# Designing a minibinder for a Klebsiella pneumoniae DUF2264 domain-containing protein

Target sequence: MYDGFIKEIFDNDESPLDRKCDSLFQYIMSAFLYYSGGDYTHVYYPGYPGSQGAKKNTMEGVSRFLPTIAAWRHFTNTNSFKSLDGNMIDISEVLHKSFIKGTNKTSPSYWGDIDGDSDHRICEAADLALALWISKDYVWVRYTITEKKQISDWFNQCLRYKVIDNNWLFFH

Starting binder sequence: MDLLEVFREASAARRGRYDSSGIALPAFGFLYSRMDEALEKERNGDDDDDEEKELKKELKEIAEEMIEILHNGGIFFKR

Predicted starting complex, target first:
């Protein structure tokens, strides 16, 4: 059903750009919500594990999409999302929960400690920092001082670049 | 410096370093920004058909990759 929906839109070269973009977001966001756990820290898409193990790919699936979620909310000024299967979702709560659960060392949803310069999760951390920066006025401001410290401590493990360090300073 | 452009470039480079079916989902957020800019140019009378065609092509590539990932097993996306 949903594959037919998105195929029809993208097989029609005359479909407007904004319809293609909104439809693609609808499709991917609905899949993300369906295949992610309730914490939005890992997404378990069907079909394959990556060469680095399924758990690293499931974090990558989140880090790759969270900037898009933040951008969608930012550019549309819309916080409420209706998934293709009919669920109403608060975009700010998806973002808020993802960062606090993924950085909590005592949670099974924890993204794990970063160990060394060659850890590929430094790239995932940059994507996550971008998502948090885009959403800062409605996500970051809602965290308590303790929660902000928890999130900052995780990102500080990951930051090797001056760009990331400078962007992180904007959150403090 | 445009922070989104820096992270967009970094995301594209990281996509090439993973050996699984790389998902271009971070780039999708930058496509929203480019789409908004292109629509604003069109309202102001600046017509850039080449950029719109490129955006549509990039969106189609993302859609095709996502369909392949989801089609192979997801009960949510099967009848």
């Amino acid at each position: 059903m949903y594959d037919g929906f998105i195929k029809e839109i993208f097989d029609n070269d005359e479909s407007p750009l904004d319809r293609k973009c909104d439809s693609l977001f609808q499709y991917i966001m609905s899949a993300f919500l369906y295949y992610s756990g309730g914490d939005y820290t890992h997404v378990y898409y069907p079909g394959y594990p990556g060469s680095q193990g399924a758990k690293k790919n499931t974090m990558e699936g989140v880090s790759r999409f969270l900037p898009t979620i933040a951008a969608w909310r930012h550019f549309t000024n819309t916080n409420s999302f209706k998934s293709l299967d009919g669920n109403m979702i608060d975009i700010s709560e998806v973002l808020h929960k993802s960062f606090i659960k993924g950085t909590n060392k005592t949670s099974p949803s924890y993204w794990g400690d970063i160990d060394g310069d060659s850890d590929h999760r430094i790239c995932e951390a940059a994507d996550l920092a971008l998502a948090l920066w885009i959403s800062k006025d409605y996500v970051w401001v809602r965290y308590t001082i303790t929660e902000k410290k928890q999130i900052s401590d995780w990102f500080n493990q990951c930051l090797r670049y001056k760009v990331i360090d400078n962007n992180w300073l904007f959150f403090h | 410096m445009d922070l989104l452009e820096v992270f967009r470039e970094a995301s594209a480079a990281r996509r090439g370093r993973y050996d699984s079916s790389g998902i271009a989902l971070p780039a999708f957020g930058f496509l929203y920004s480019r789409m908004d800019e292109a629509l604003e140019k069109e309202r102001n009378g600046d017509d850039d058909d080449d950029e719109e065609k490129e955006l549509k092509k990039e969106l189609k590539e993302i859609a095709e990759e996502m369909i392949e990932i989801l089609h192979n097993g997801g009960i949510f996306f099967k009848r």

Every structure and binding effect described here is predicted by computation, not measured.

## Helix 2 and the binder's tail

Q: The binder's L25 rests against target I28, R64 and F65, with a backbone hydrogen bond to T68, while its D36 grazes target F75. What do the replacements L25A and D36E do?

A: Computed binding goes down, and the starting design remains the current lead. The variant cannot be placed reliably, but alanine probably leaves a hydrophobic space unfilled.

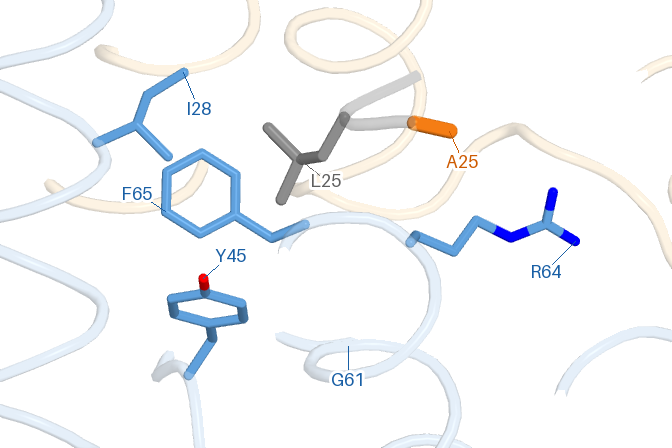
L25A near target I28, R64 and F65, with the old side chain gray, the new one orange and target residues blue. The close-ups each come from a single predicted structure, whose polar contacts are dashed; some don't hold up in repeat predictions, and the text doesn't count them.

Q: In the binder's tail, G73 brushes target P46, F77 lies against Y2 and Y27, and R79 brushes M1. How do G73Y, F77V and R79F fare?

A: They are predicted to destabilize the complex and are dropped. No dependable structure shows why, though tyrosine may restrict a loop that glycine keeps flexible.

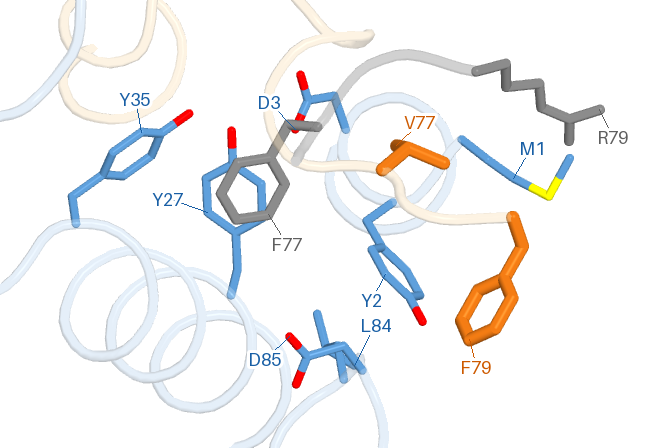
F77V and R79F near target M1, Y2 and Y27.

Q: Binder D19 only skims target S51, and G29 skims T68 and A71. What follows from D19K and G29T?

A: The pair is predicted to be neutral and is not kept. K19 finds no lasting partner, while T29 meets target P67 and hydrogen-bonds to T68. Burying a hydroxyl may cost as much as those bonds return.

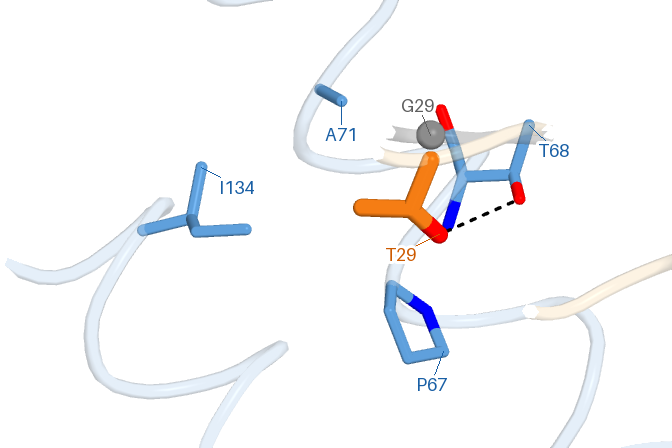
G29T near target P67, T68 and A71.

Q: Binder L3 touches target W133, L25 sits against I28, R64 and F65, and L55 touches L17. What about L3V, L25Q and L55F?

A: This variant is predicted to bind worse and is set aside. Its placement is uncertain, but polar glutamine, like alanine, is plausibly a poor substitute for leucine in a largely hydrophobic site.

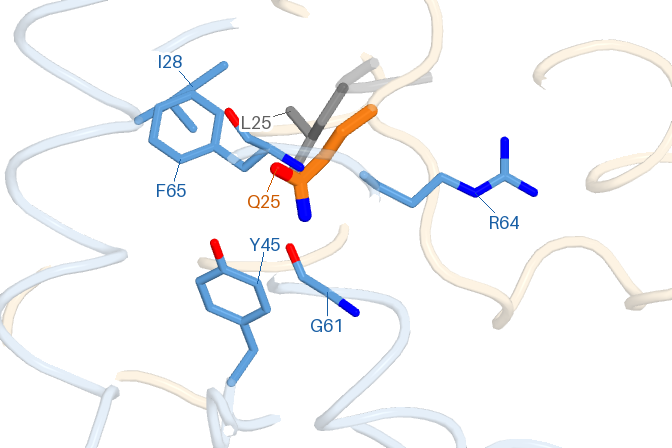
L25Q, laid onto the earlier design's pose, near target I28, R64 and F65.

Q: Neither G22 nor K53 of the binder holds a lasting contact with the target. What do G22I and K53R bring?

A: Computed binding goes up, and this becomes the current lead. I22 settles against target Y48, E60 and R64, and binder L3 picks up F75. R53 still has no steady partner, so the likelier contributor is isoleucine, covering an aromatic ring and the carbon stems of charged side chains.

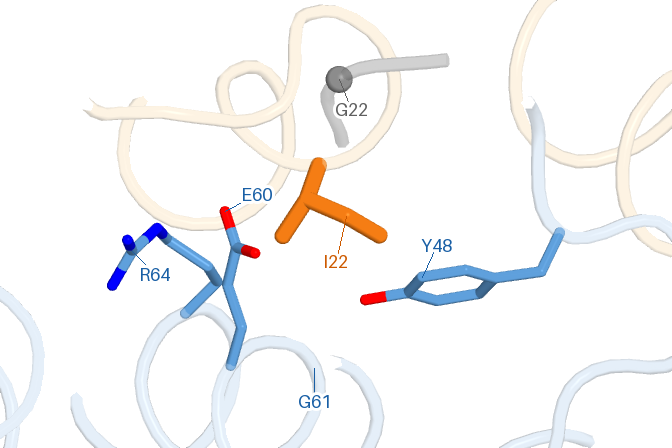
G22I near target Y48, E60 and R64.

## Helix 1 and the target's hydrophobic face

Q: Binder R14 forms a salt bridge with target D127, and F28 nestles among C21, L24, F25 and T68. What happens with R14N and F28W?

A: The pair is predicted to be deleterious and is discarded. N14 touches target C123 but forms no salt bridge. W28 keeps the old contacts and adds I28, while binder L3 loses F75. The missing charge pair is a plausible cause, though the larger ring may also shift the fit.

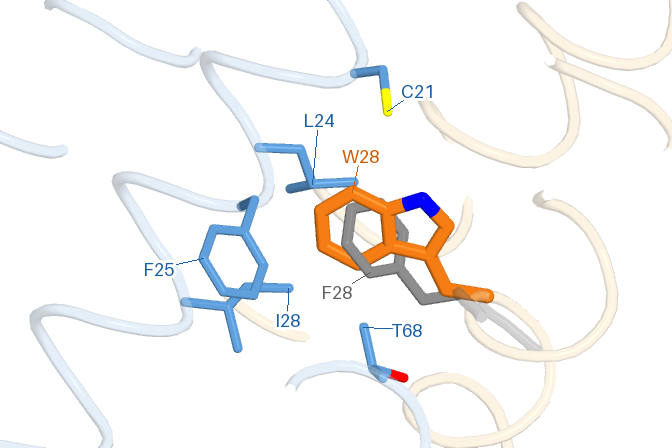
F28W among target C21, L24, F25, I28 and T68.

Q: Binder L3 now contacts target H74, F75 and I134, S21 contacts P49, and E52 contacts L17. How do L3F, S21T and E52D fare?

A: Computed binding falls, so the current lead stays. With no trustworthy arrangement to inspect, the cause is unclear; phenylalanine may crowd its site.

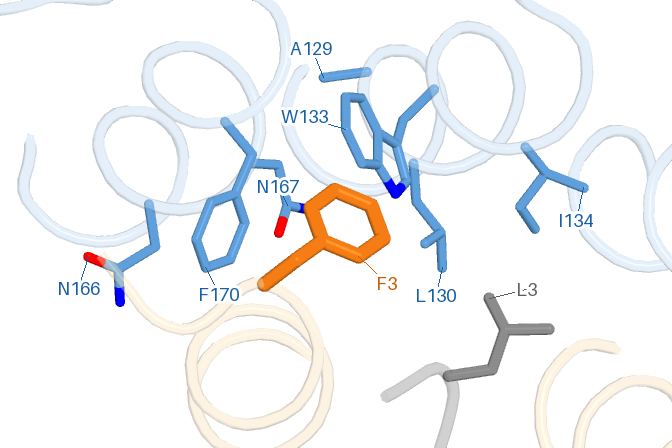
L3F, laid onto the earlier design's pose, near target L130, W133 and I134.

Q: Binder L55 leans on target L17, while F77 no longer has a stable contact. What do L55G and F77M do?

A: The variant is predicted to bind far worse and is dropped. Its position on the target is unresolved. Glycine is the likelier culprit, since it removes a hydrophobic contact and tends to loosen helices.

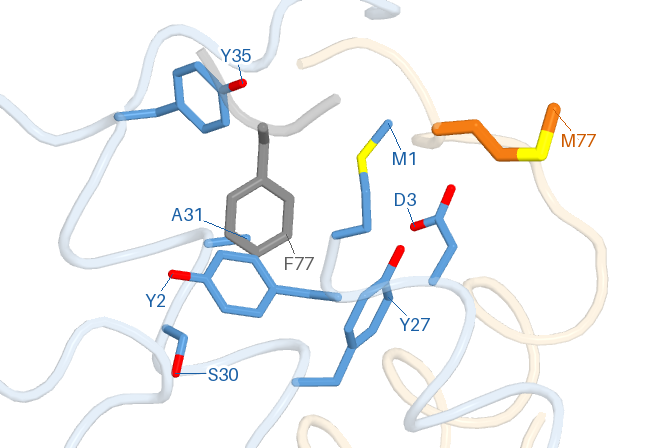
F77M, laid onto the earlier design's pose, near target M1, Y2 and Y27.

## The loop before helix 2, and helix 3

Q: Binder I22 lies against target Y48, E60 and R64, and A63 against F10. What follows from I22K and A63K?

A: They are predicted to destabilize the complex severely, and neither is kept. No reliable structure emerges, but a long, charged lysine seems ill suited to the spot where alanine meets target F10.

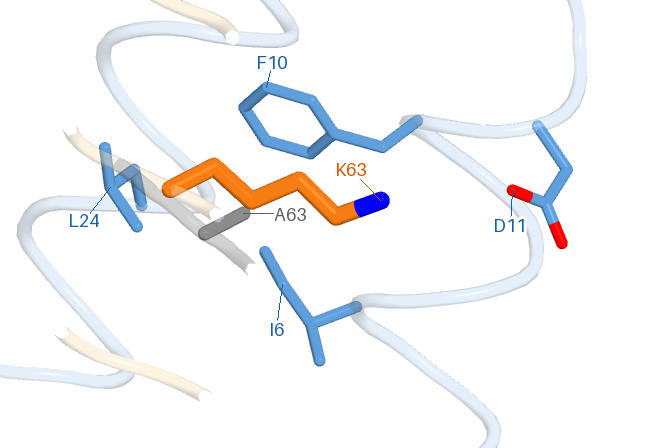
A63K near target I6, F10 and L24.

Q: Binder R14 pairs with target D127, I22 contacts Y48, E60 and R64, and I67 contacts I6, K7 and Y27. What about R14E, I22R and I67L?

A: Computed binding drops sharply, leaving the current lead in place. The variant has no well-defined placement. Glutamate would turn the attraction to target D127 into repulsion, although this round cannot separate the replacements.

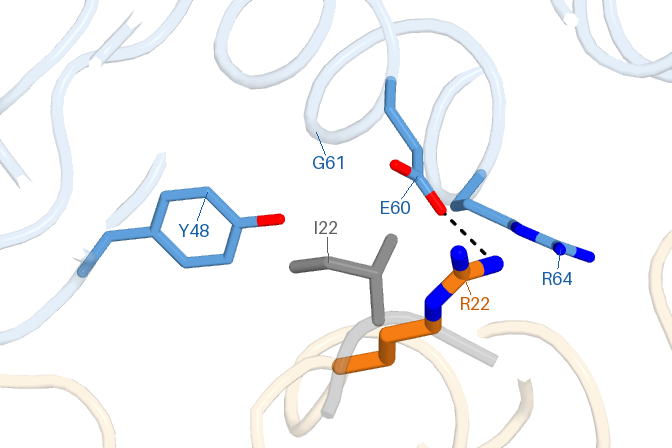
I22R near target Y48, E60 and R64.

Q: With binder I22 in that same site and M66 against target Y27, I28 and Y45, what do I22R and M66W do?

A: They are predicted to leave binding about the same and are not adopted. R22 makes a backbone hydrogen bond to target R64, and W66 touches I28 and Y45, while binder I69 and L70 lose Y45. Arginine is tolerable in this company, suggesting that the previous round's loss owes more to R14E or I67L.

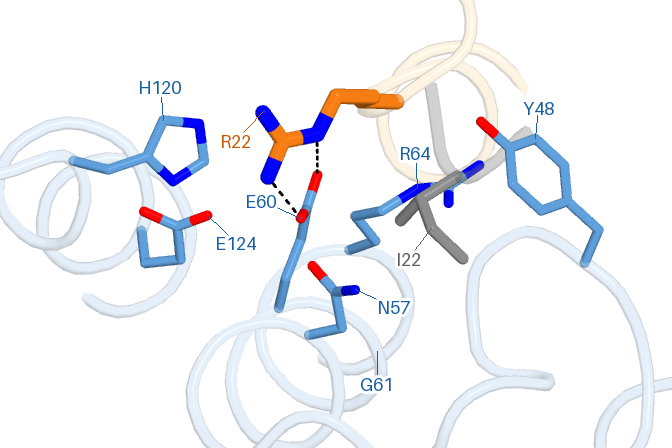
I22R near target Y48, E60, R64 and E124.

Q: Binder M1 touches target W133, E52 touches L17, and L59 sits among F10, K20, C21 and L24. How do M1L, E52L and L59S fare?

A: The set is predicted to be strongly deleterious and is discarded. The complex cannot be modelled with confidence, but a small, polar serine would probably leave L59's hydrophobic pocket poorly filled.

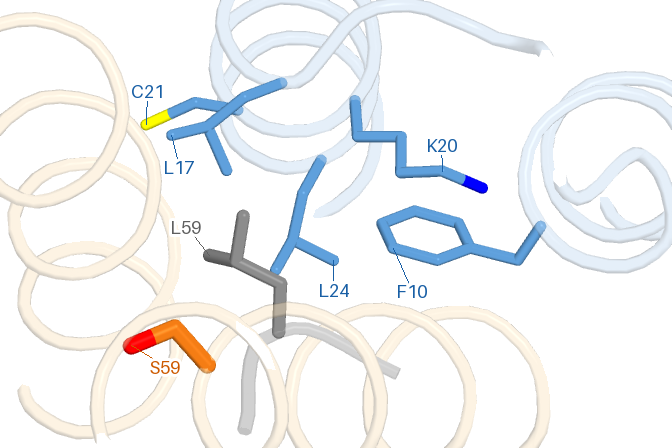
L59S, laid onto the earlier design's pose, near target F10, K20, C21 and L24.

## Helix 2 and the target's R64 and Y27 regions

Q: Binder P26 rests on target R64, while F30 and F77 have no lasting contacts. What do P26L, F30Y and F77G bring?

A: The variant is predicted to bind better and becomes the current lead. L26 forms a backbone-to-backbone hydrogen bond with target R64 and reaches P67 and D127. Y30 has no steady partner, and G77 only grazes the target. Proline lacks a backbone NH, so freeing that donor may explain the gain, though nearby binder contacts also rearrange.

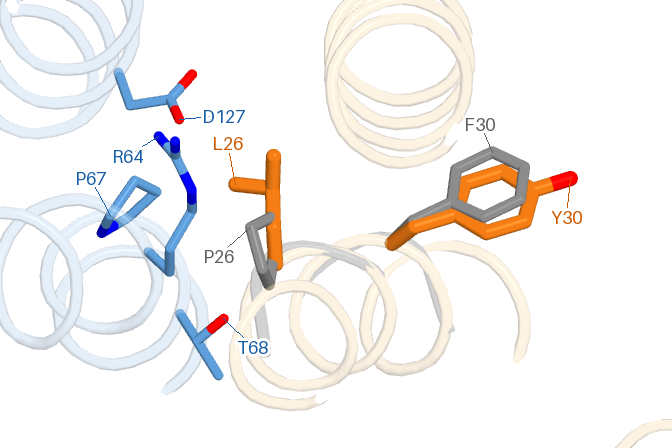
P26L and F30Y near target R64, P67 and D127.

Q: Binder F28 is surrounded by target C21, L24, F25, I28 and T68, and I67 meets D3, I6, K7 and Y27. What happens with F28A and I67V?

A: Computed binding goes down steeply, and both are dropped. No convincing complex is found. Both replacements remove hydrophobic bulk, and losing the enclosed ring probably matters more.

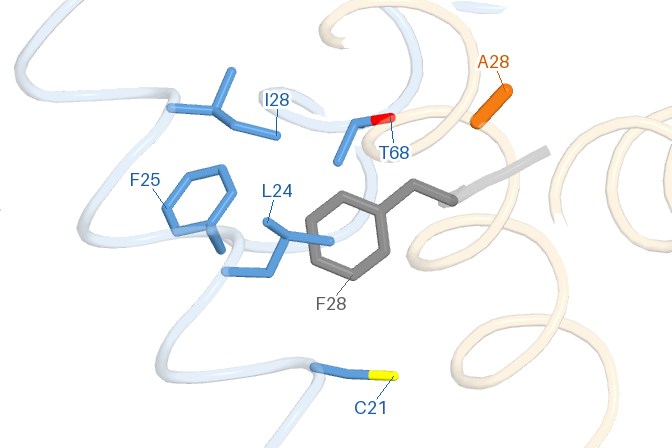
F28A among target C21, L24, F25, I28 and T68.

Q: Binder A10 skims target D127, R17 has no steady partner, and L70 lies against Y27, A31, Y35 and Y45. What about A10I, R17F and L70Q?

A: They are predicted to destabilize the complex, so the current lead stays. I10 reaches target L130 and N167, and F17 reaches V163, but Q70 is left with just a hydrogen bond to Y27. Lost packing among the tyrosines probably outweighs the additions.

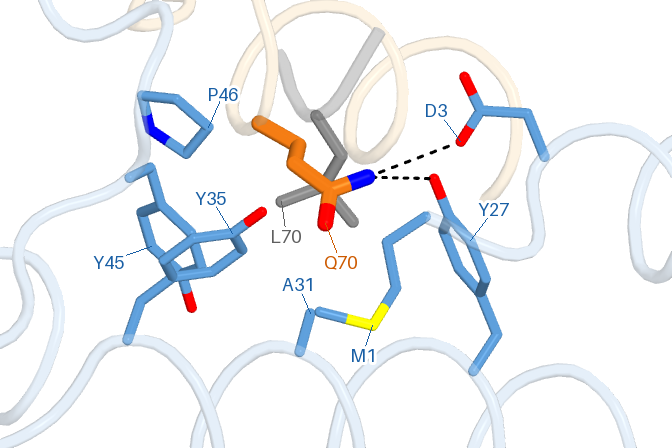
L70Q near target Y27, A31, Y35 and Y45.

Q: Binder L26 bonds to the backbone of target R64 and touches P67 and D127, while L59 contacts F10, K20, C21 and L24. What do L26V and L59A do?

A: The pair is predicted to bind worse and is not kept. V26 retains the backbone bond but rests against R64 instead of P67 and D127, and A59 reaches only F10. Both shorter side chains appear to cover too little surface.

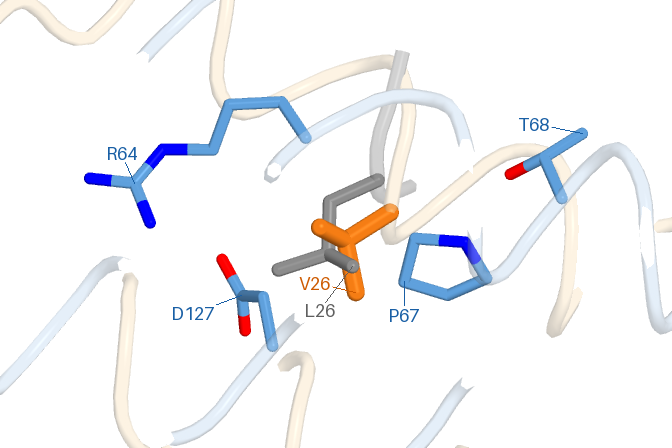
L26V near target R64, P67 and D127.

Q: Binder S33 and D36 both touch target F75, and L70 meets Y27, A31, Y35 and Y45. How do S33V, D36H and L70F fare?

A: They are predicted to stabilize the complex and are carried forward. V33 and H36 stay on target F75. F70 lies against Y27, I28, A31 and Y45, with a backbone hydrogen bond to Y35. Valine and the two rings plausibly suit these aromatic surroundings better, though none is tested alone.

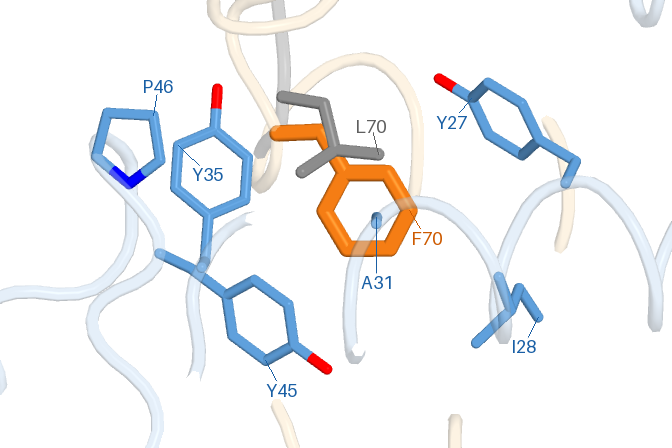
L70F near target Y27, I28, A31, Y35 and Y45.

Q: Binder A27 and R79 make no lasting contact with the target. What follows from A27Q and R79N?

A: The pair is predicted to be beneficial and is kept. Q27 remains without a steady partner, and N79 touches target M1. These modest contact changes do not clearly explain the gain.

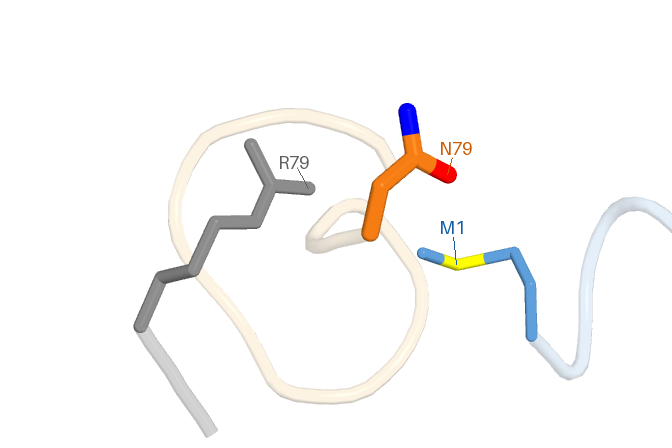
R79N near target M1, with the old binder laid onto the new pose.

## What this target wants from a binder

The best design overall carries G22I, K53R, P26L, F30Y, F77G, S33V, D36H, L70F, A27Q and R79N. It is predicted to bind far better than the start, with a confidently modelled interface.

Final binder sequence: MDLLEVFREASAARRGRYDSSIIALLQFGYLYVRMHEALEKERNGDDDDDEERELKKELKEIAEEMIEIFHNGGIFGKN

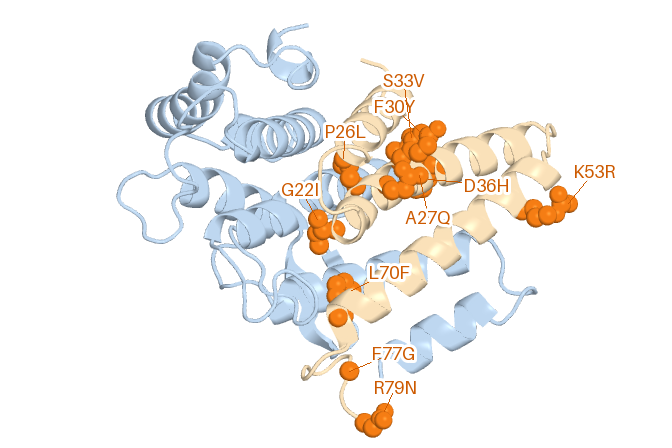
The final complex, with the target pale blue, the binder pale orange and side chains that differ from the start as orange spheres.

The predictions favor a broad hydrophobic face built from binder helices 2 and 3, although every round combines replacements, so individual preferences are inferences. They favor leucine at binder position 25 against target I28 and F65, phenylalanine at 28 among C21, L24 and F25, and leucines at 55 and 59 over L17 and F10. Binder position 70 suits a large hydrophobic side chain, such as phenylalanine, between target Y27 and Y45, while valine at 33 and histidine at 36 suit target F75.

Around target R64, the predictions favor isoleucine over glycine at binder position 22, and leucine at 26, which offers a backbone NH and reaches P67. They also favor keeping binder R14 positive opposite target D127.

The changes to avoid, by these predictions, are shrinking binder positions 25, 28, 55 or 59, making 25, 59 or 70 polar, putting lysine at 63, and removing or reversing the charge at 14.